The binder covered a surface of helices and loops on the MGS-like domain of the carbamoyl phosphate synthase large chain from Neisseria meningitidis serogroup B. This surface combined nonpolar side chains, a stretch of tyrosine and threonine residues, and several arginines.

Target sequence: ERLNPTGKIFLSVREEDKERVIKTAKNFQVLGYGICATRGTAQYLTEHGLIVQTINKVPEGRPHIGDALKNGEIALVVNTVSSDPQSVSDSHIIRQSALQQRVPQYTTTAGGEAMSEGAKSRDHLGVYSVQELHGRLKNRN

Starting design, a 71-residue minibinder: DITIESLKNYVNELVDNGASPEDIMEGLILIQVYIAYLVVNGPEELGMTDDEILDAFDEVDAFIEEVKAQQ

Structure prediction before any mutation:
């Protein structure tokens, strides 16, 4: 299934994932997608040369990621979660909102990176079926 | 058949056999791709409710943390 080409990619990742998410962000930006992120992730990406819109977490007040999801502004979510209760609670709100809008969500940077690499190396964007990814893993040897 | 259970079993076998962190991560990617498939296609293809899909997310999150704790 192809990504909505007019939407933004939302990134919100825990500290240990921030370096890895740079590649995901760059891949989508090269494809012409806007990037938005929560403050810590946005600051990290901006420091590494990306143009990133900062967007609030739900508890930080409107306008926030829940609003952007409901408004159809978000094409894909990558959200990795720290174990603290606030991060878990924030992720559940994002997950429910993304599901309601049928927006794909990845909870590891590896998943987001795999999606961005597939989109970059092909003429179309889509969520791979499990069968397609399984075939790719077999071909590695 | 591909299910969350079969994918969890696949990853657990990788861990039990001492697979590389890279191979284990690829197994976790399969589960992530499957849950993303369910978000988009689960209602129409499998008759899943939103609550069932949310429960699948919780199950996958718990599994990923369990695998990471073993590493």
């Amino acid at each position: 299934e192809r990504l909505n080409p007019t939407g933004k990619i939302f990134l919100s990742v825990r500290e240990e994932d921030k370096e890895r998410v740079i590649k995901t962000a760059k891949n989508f930006q090269v494809l012409g997608y806007g990037i938005c992120a929560t403050r810590g992730t946005a600051q990290y990406l901006t420091e590494h040369g990306l143009i990133v819109q900062t967007i609030n977490k739900v508890p930080e007040g409107r306008p926030h990621i829940g609003d952007a999801l409901k408004n159809g502004e978000i094409a894909l979510v990558v959200n990795t979660v720290s174990s603290d209760p606030q991060s878990v609670s924030d992720s559940h709100i994002i997950r429910q909102s993304a599901l309601q809008q049928r927006v794909p969500q990845y909870t590891t940077t590896a998943g987001g990176e795999a999606m961005s690499e597939g989109a970059k190396s092909r003429d179309h964007l889509g969520v791979y079926s499990v069968q397609e990814l399984h075939g790719r893993l077999k071909n590695r040897n | 058949d591909i299910t969350i259970e079969s994918l969890k079993n696949y990853v657990n076998e990788l861990v039990d056999n001492g697979a590389s962190p890279e191979d284990i991560m690829e197994g976790l990617i399969l589960i992530q791709v499957y849950i993303a498939y369910l978000v988009v296609n689960g209602p129409e293809e499998l008759g899943m409710t939103d609550d069932e899909i949310l429960d699948a997310f919780d199950e996958v999150d718990a599994f990923i943390e369990e695998v990471k704790a073993q590493q």

The binder met the target mainly through its second and third helices. All structures and effects on binding described here were computed, and none was measured in a laboratory. Each step made one replacement in the working design, the best binder up to that point, and was compared with it.

## Step 1: Ala36Ile

Binder Ala36, in helix 2, rested against target Tyr106. With isoleucine there, the variant scored below the starting design. It could not be placed reliably on the target, possibly because a branched side chain needed more room than the site offered.

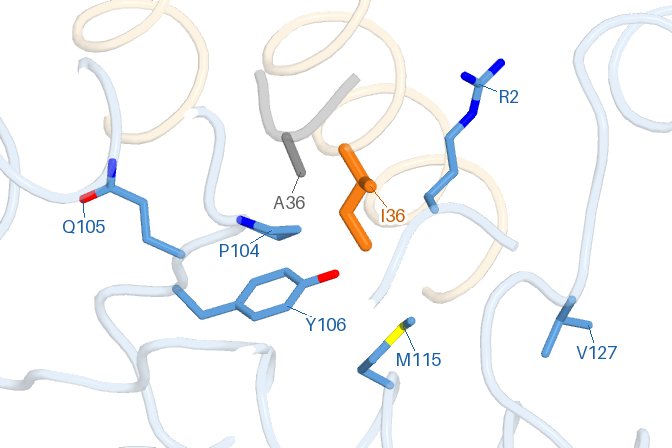
Ala36Ile, with the old side chain in gray, the new one in orange, and target residues including Pro104, Tyr106 and Met115 in blue. These views use one predicted model apiece and draw its polar contacts as dashes; the description keeps to bonds found in a majority of the models.

## Step 2: Ile53Tyr

Tyrosine replaced Ile53, a helix 3 residue in contact with target Leu99. The predicted effect was negative. No dependable binding arrangement emerged, and the larger ring may have fitted poorly against the leucine.

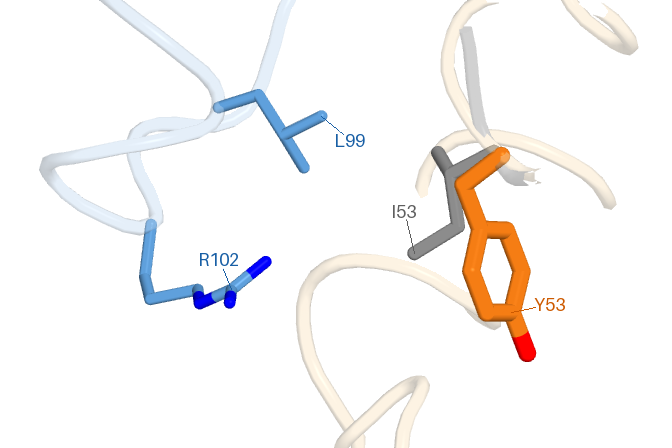
Ile53Tyr laid onto the earlier design's pose, beside target Leu99 and Arg102.

## Step 3: Ala36Leu

Ala36, still against target Tyr106, was changed to leucine. The calculation disfavored this variant and left its placement uncertain. Together with the isoleucine result, this suggested a space suited to a small side chain.

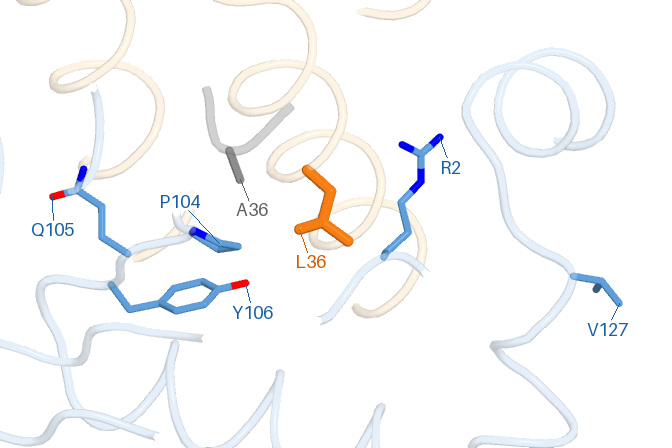
Ala36Leu near target Pro104, Gln105, Tyr106 and Val127.

## Step 4: Tyr34Phe

Tyr34 in helix 2, then without a consistent target contact, lost its hydroxyl by conversion to phenylalanine. The variant ranked about level with the starting design, which was retained. Its position on the target was unresolved, so contacts offered no explanation.

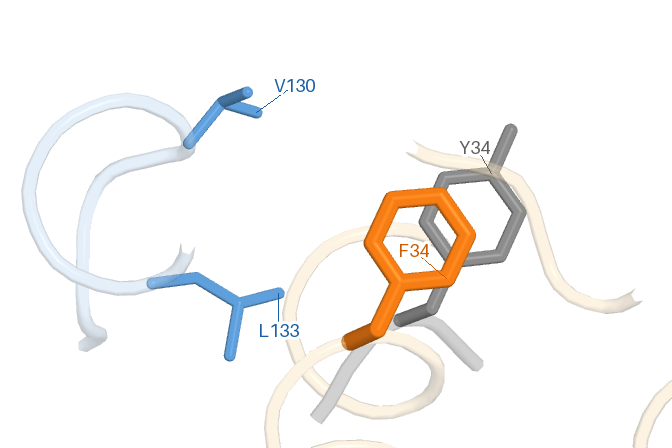
Tyr34Phe beside target Val130 and Leu133.

## Step 5: Met25Glu

Met25 in helix 2, which lay against target Ala110, became glutamate. This variant scored far above the starting design and became the working design. Glu25 kept the Ala110 contact and formed a salt bridge with target Arg20. Elsewhere, binder Ile29 reached target Ala114, and binder Val39 gained a backbone hydrogen bond to target Arg102. The charge pair, unavailable to methionine, probably helped to seat the whole helix.

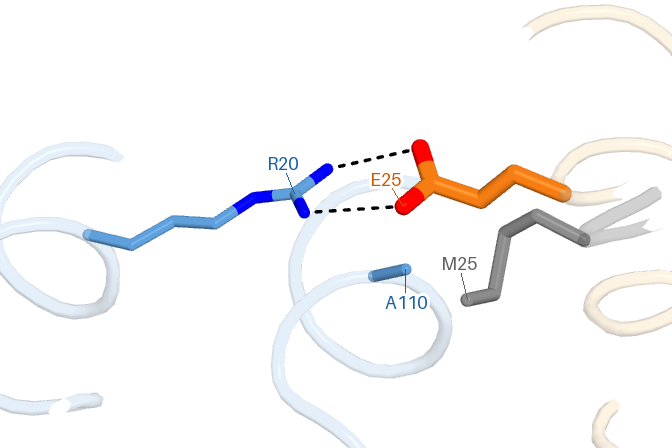
Met25Glu with target Arg20 and Ala110.

## Step 6: Val40Pro

Proline replaced Val40 in helix 2, which only grazed target Leu3, Arg102, Pro104 and Val127. The variant ranked lower. Pro40 made no lasting contact, and although binder Ile2 gained target Leu137, binder Gln32 lost its packing against target Thr107 and its hydrogen bond to the Thr108 backbone. Proline lacks a backbone amide hydrogen and may have distorted the helix.

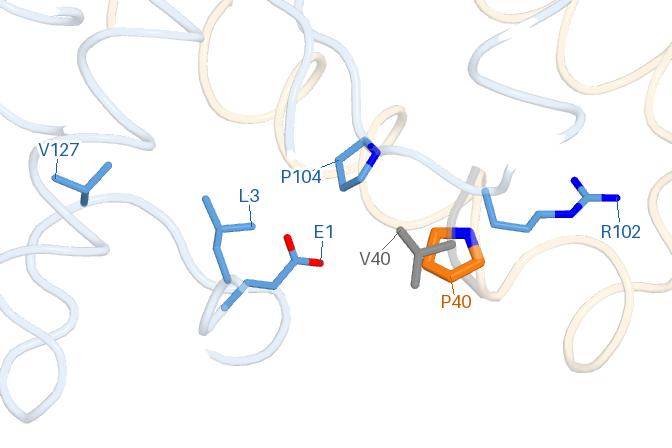
Val40Pro among target Glu1, Leu3, Arg102, Pro104 and Val127.

## Step 7: Phe57Lys

Phe57 in helix 3, which pressed against target Arg95, Gln105 and Thr107, was exchanged for lysine. The predicted effect was strongly negative, and no reliable complex was obtained. Losing the ring's packing was a likely cause, perhaps compounded by a positive charge near Arg95.

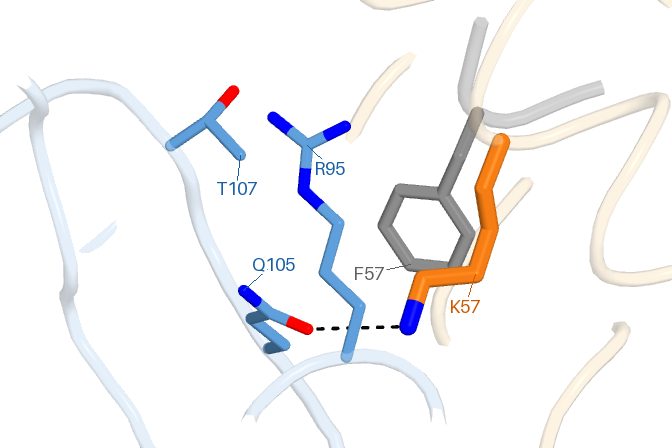
Phe57Lys with target Arg95, Gln105 and Thr107.

## Step 8: Asp61Asn

Asp61 in helix 3 formed a salt bridge with target Arg95 and a hydrogen bond to target Thr107. Its replacement by asparagine was predicted to be very harmful, leaving the binder's placement in doubt. Because the two side chains are similar in size, the negative charge was probably what mattered.

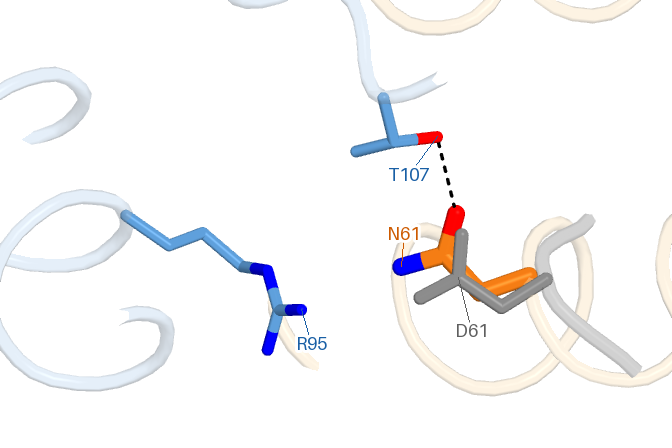
Asp61Asn beside target Arg95 and Thr107.

## Step 9: Ile29Arg

Arginine took the place of Ile29, which covered target Ala110 and Ala114 from helix 2. The variant ranked far lower and had no well-defined position on the target. A long, charged side chain presumably suited this small nonpolar patch poorly.

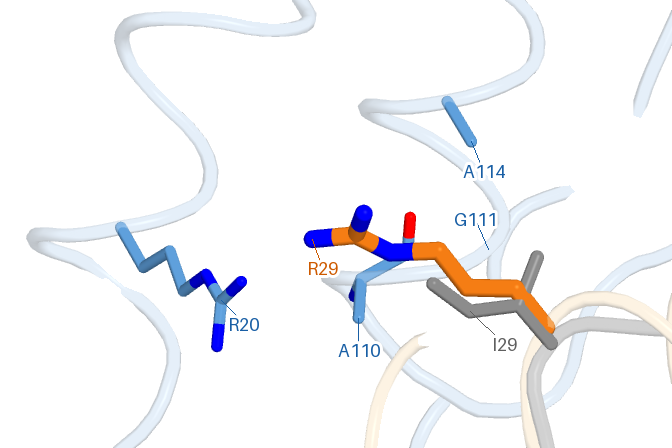
Ile29Arg near target Arg20, Ala110, Gly111 and Ala114.

## Step 10: Phe57Asp

Phe57, with its ring against target Arg95, Gln105 and Thr107, was changed to aspartate. The calculation strongly disfavored the replacement. Asp57 formed a salt bridge with Arg95, but binder Gln32 lost its packing and hydrogen bonds with Thr107. Since both charges fared badly at position 57, the ring's bulk and nonpolar surface seemed more valuable than an added ion pair.

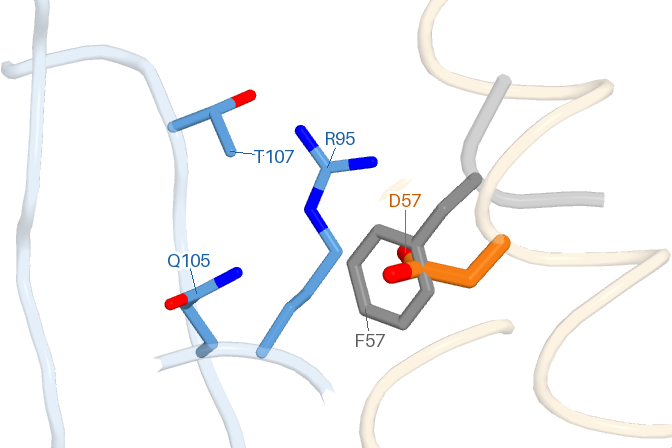
Phe57Asp with target Arg95, Gln105 and Thr107.

## Step 11: Tyr34Met

Tyr34, which in the working design now touched target Leu133, became methionine. The change was predicted to be harmless but offered no clear gain and was not kept. Met34 had no persistent target contact, and the backbone hydrogen bond from binder Val39 to target Arg102 disappeared. As phenylalanine had also made little difference, this position appeared tolerant.

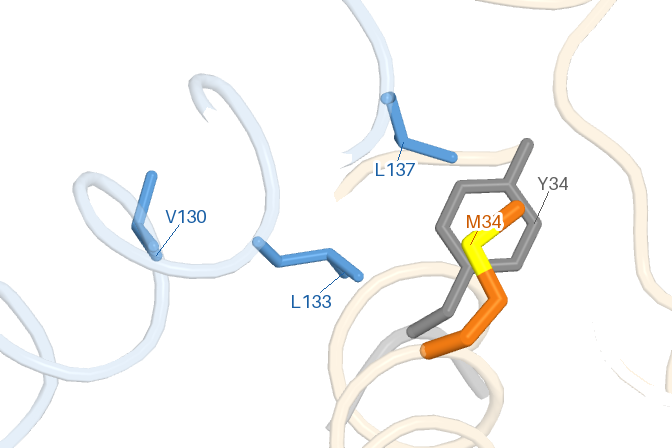
Tyr34Met near target Val130, Leu133 and Leu137.

## Step 12: Leu28Ile

Leu28 in helix 2 had no regular contact with the target and was replaced by its isomer, isoleucine. The variant ranked higher and was carried forward. Ile28 likewise stayed off the target, although binder Gln32 gained a contact with target Gly111. No direct contact explained the gain, which may have reflected a small shift in the binder's own packing.

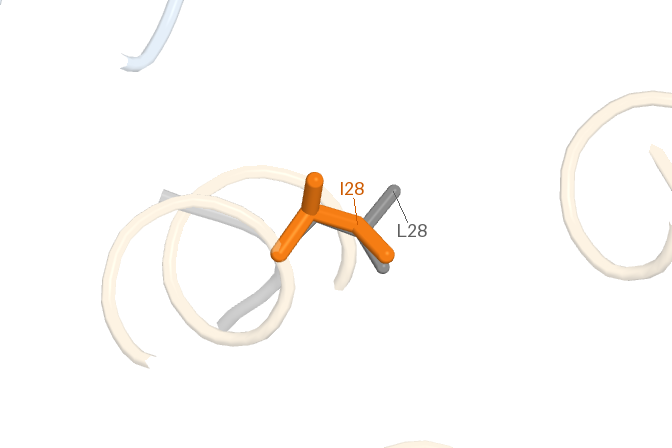
Leu28Ile, with no target residue close enough to be drawn.

## Step 13: Gln32Tyr

Gln32 in helix 2 hydrogen-bonded to the backbones and side chains of target Thr107 and Thr108, and lay against both residues and Gly111. With tyrosine in its place, the variant scored far below the working design. No trustworthy arrangement was found. Glutamine's amide can both donate and accept hydrogen bonds, in a geometry that a bulky phenol probably could not reproduce.

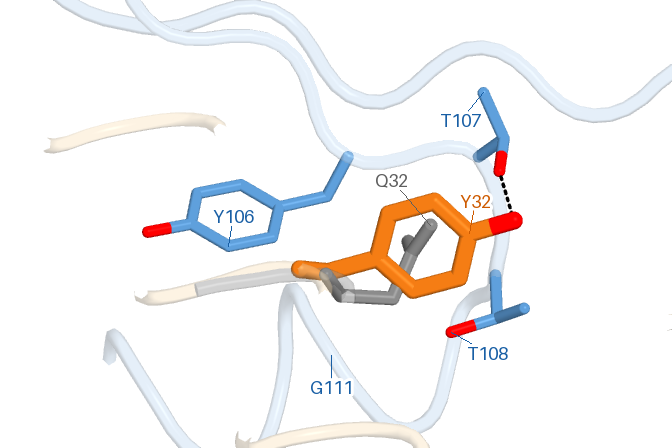
Gln32Tyr with target Tyr106, Thr107, Thr108 and Gly111.

## Step 14: Val33His

Histidine replaced Val33, a helix 2 residue touching target Tyr128. The predicted effect was positive, and the replacement joined the working design. His33 hydrogen-bonded to target Tyr106 and nestled among Tyr106, Ala114, Tyr128 and Leu133. Binder Gln32, Val39 and Val40 gained contacts with target Tyr106, Pro104 and Val127, respectively, while binder Leu30 lost target Leu133 and Gln32 lost target Gly111. The imidazole probably filled this site better than valine while offering a polar partner to Tyr106.

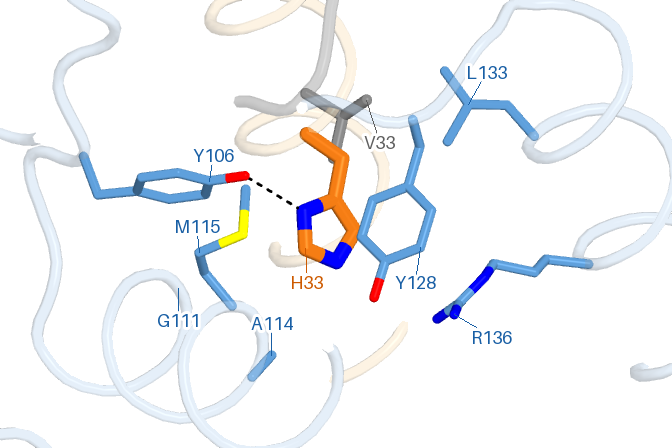
Val33His among target residues including Tyr106, Ala114, Tyr128 and Leu133.

## Step 15: Pro43Val

Pro43 in helix 2, in only glancing contact with target Arg102, became valine. The ranking was essentially unchanged, and proline stayed. Val43 was similarly peripheral, which may explain the indifference, although binder Val39 lost its backbone hydrogen bond to Arg102.

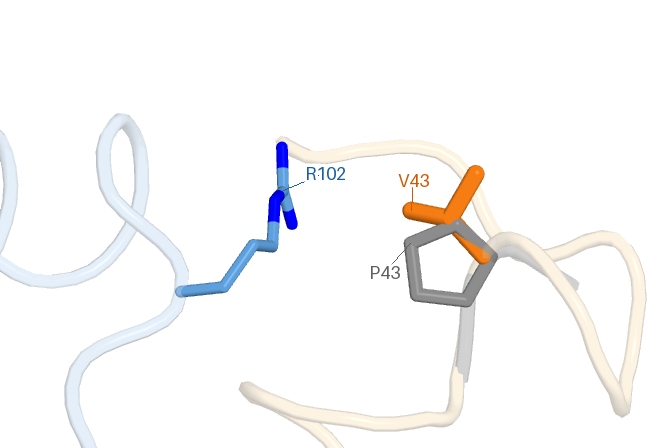
Pro43Val beside target Arg102.

## Step 16: Asn41Tyr

Asn41 in helix 2, hydrogen-bonded to target Glu1, was changed to tyrosine. The calculation neither favored nor disfavored the variant, so the working design stood. Tyr41 leaned against target Val127 instead, and the new contact may have offset the lost bond.

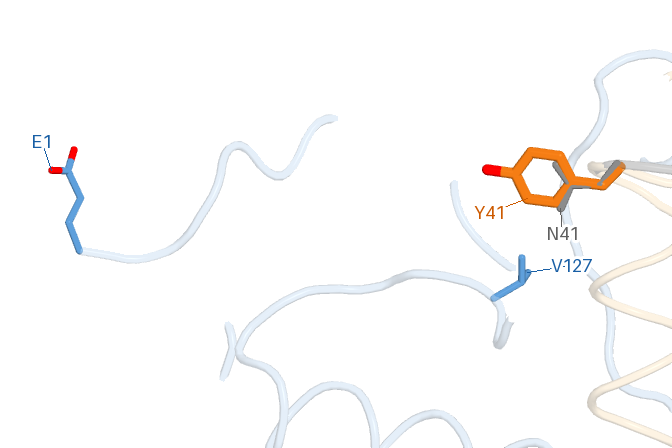
Asn41Tyr with target Glu1 and Val127.

## The resulting design and the target's preferences

The best design combined Met25Glu + Leu28Ile + Val33His. It ranked far higher than the starting design, and its interface was predicted with confidence.

Final sequence: DITIESLKNYVNELVDNGASPEDIEEGIILIQHYIAYLVVNGPEELGMTDDEILDAFDEVDAFIEEVKAQQ

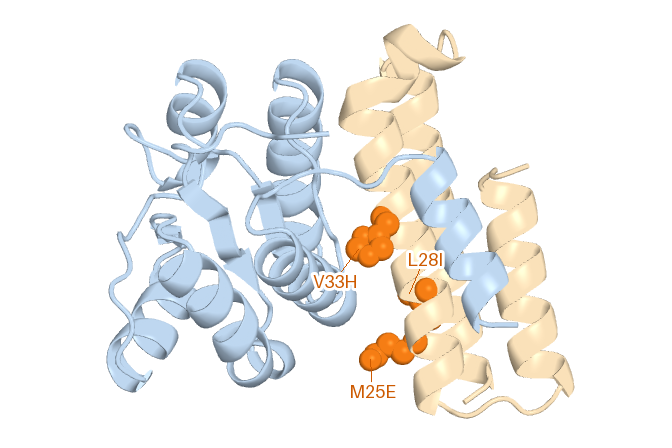
The whole final complex, with the target in pale blue, the binder in pale orange and side chains that differ from the start as orange spheres.

Along binder helix 2, the predictions favored an acidic residue at position 25 facing target Arg20, a nonpolar one at 29 over target Ala110 and Ala114, and glutamine at 32 bonded to target Thr107 and Thr108. Beside target Tyr106, they favored histidine at 33 and a small alanine at 36. Isoleucine was preferred to leucine at 28, apparently for indirect reasons. On helix 3, they favored isoleucine over tyrosine at 53 against target Leu99, with an aromatic ring at 57 and a negative charge at 61 engaging target Arg95 and Thr107.

Binder positions 34, 41 and 43 tolerated the replacements tried. The changes to avoid, according to the predictions, were added bulk at 32, 36 or 53, arginine at 29, either charge at 57, loss of the charge at 61, and proline at 40.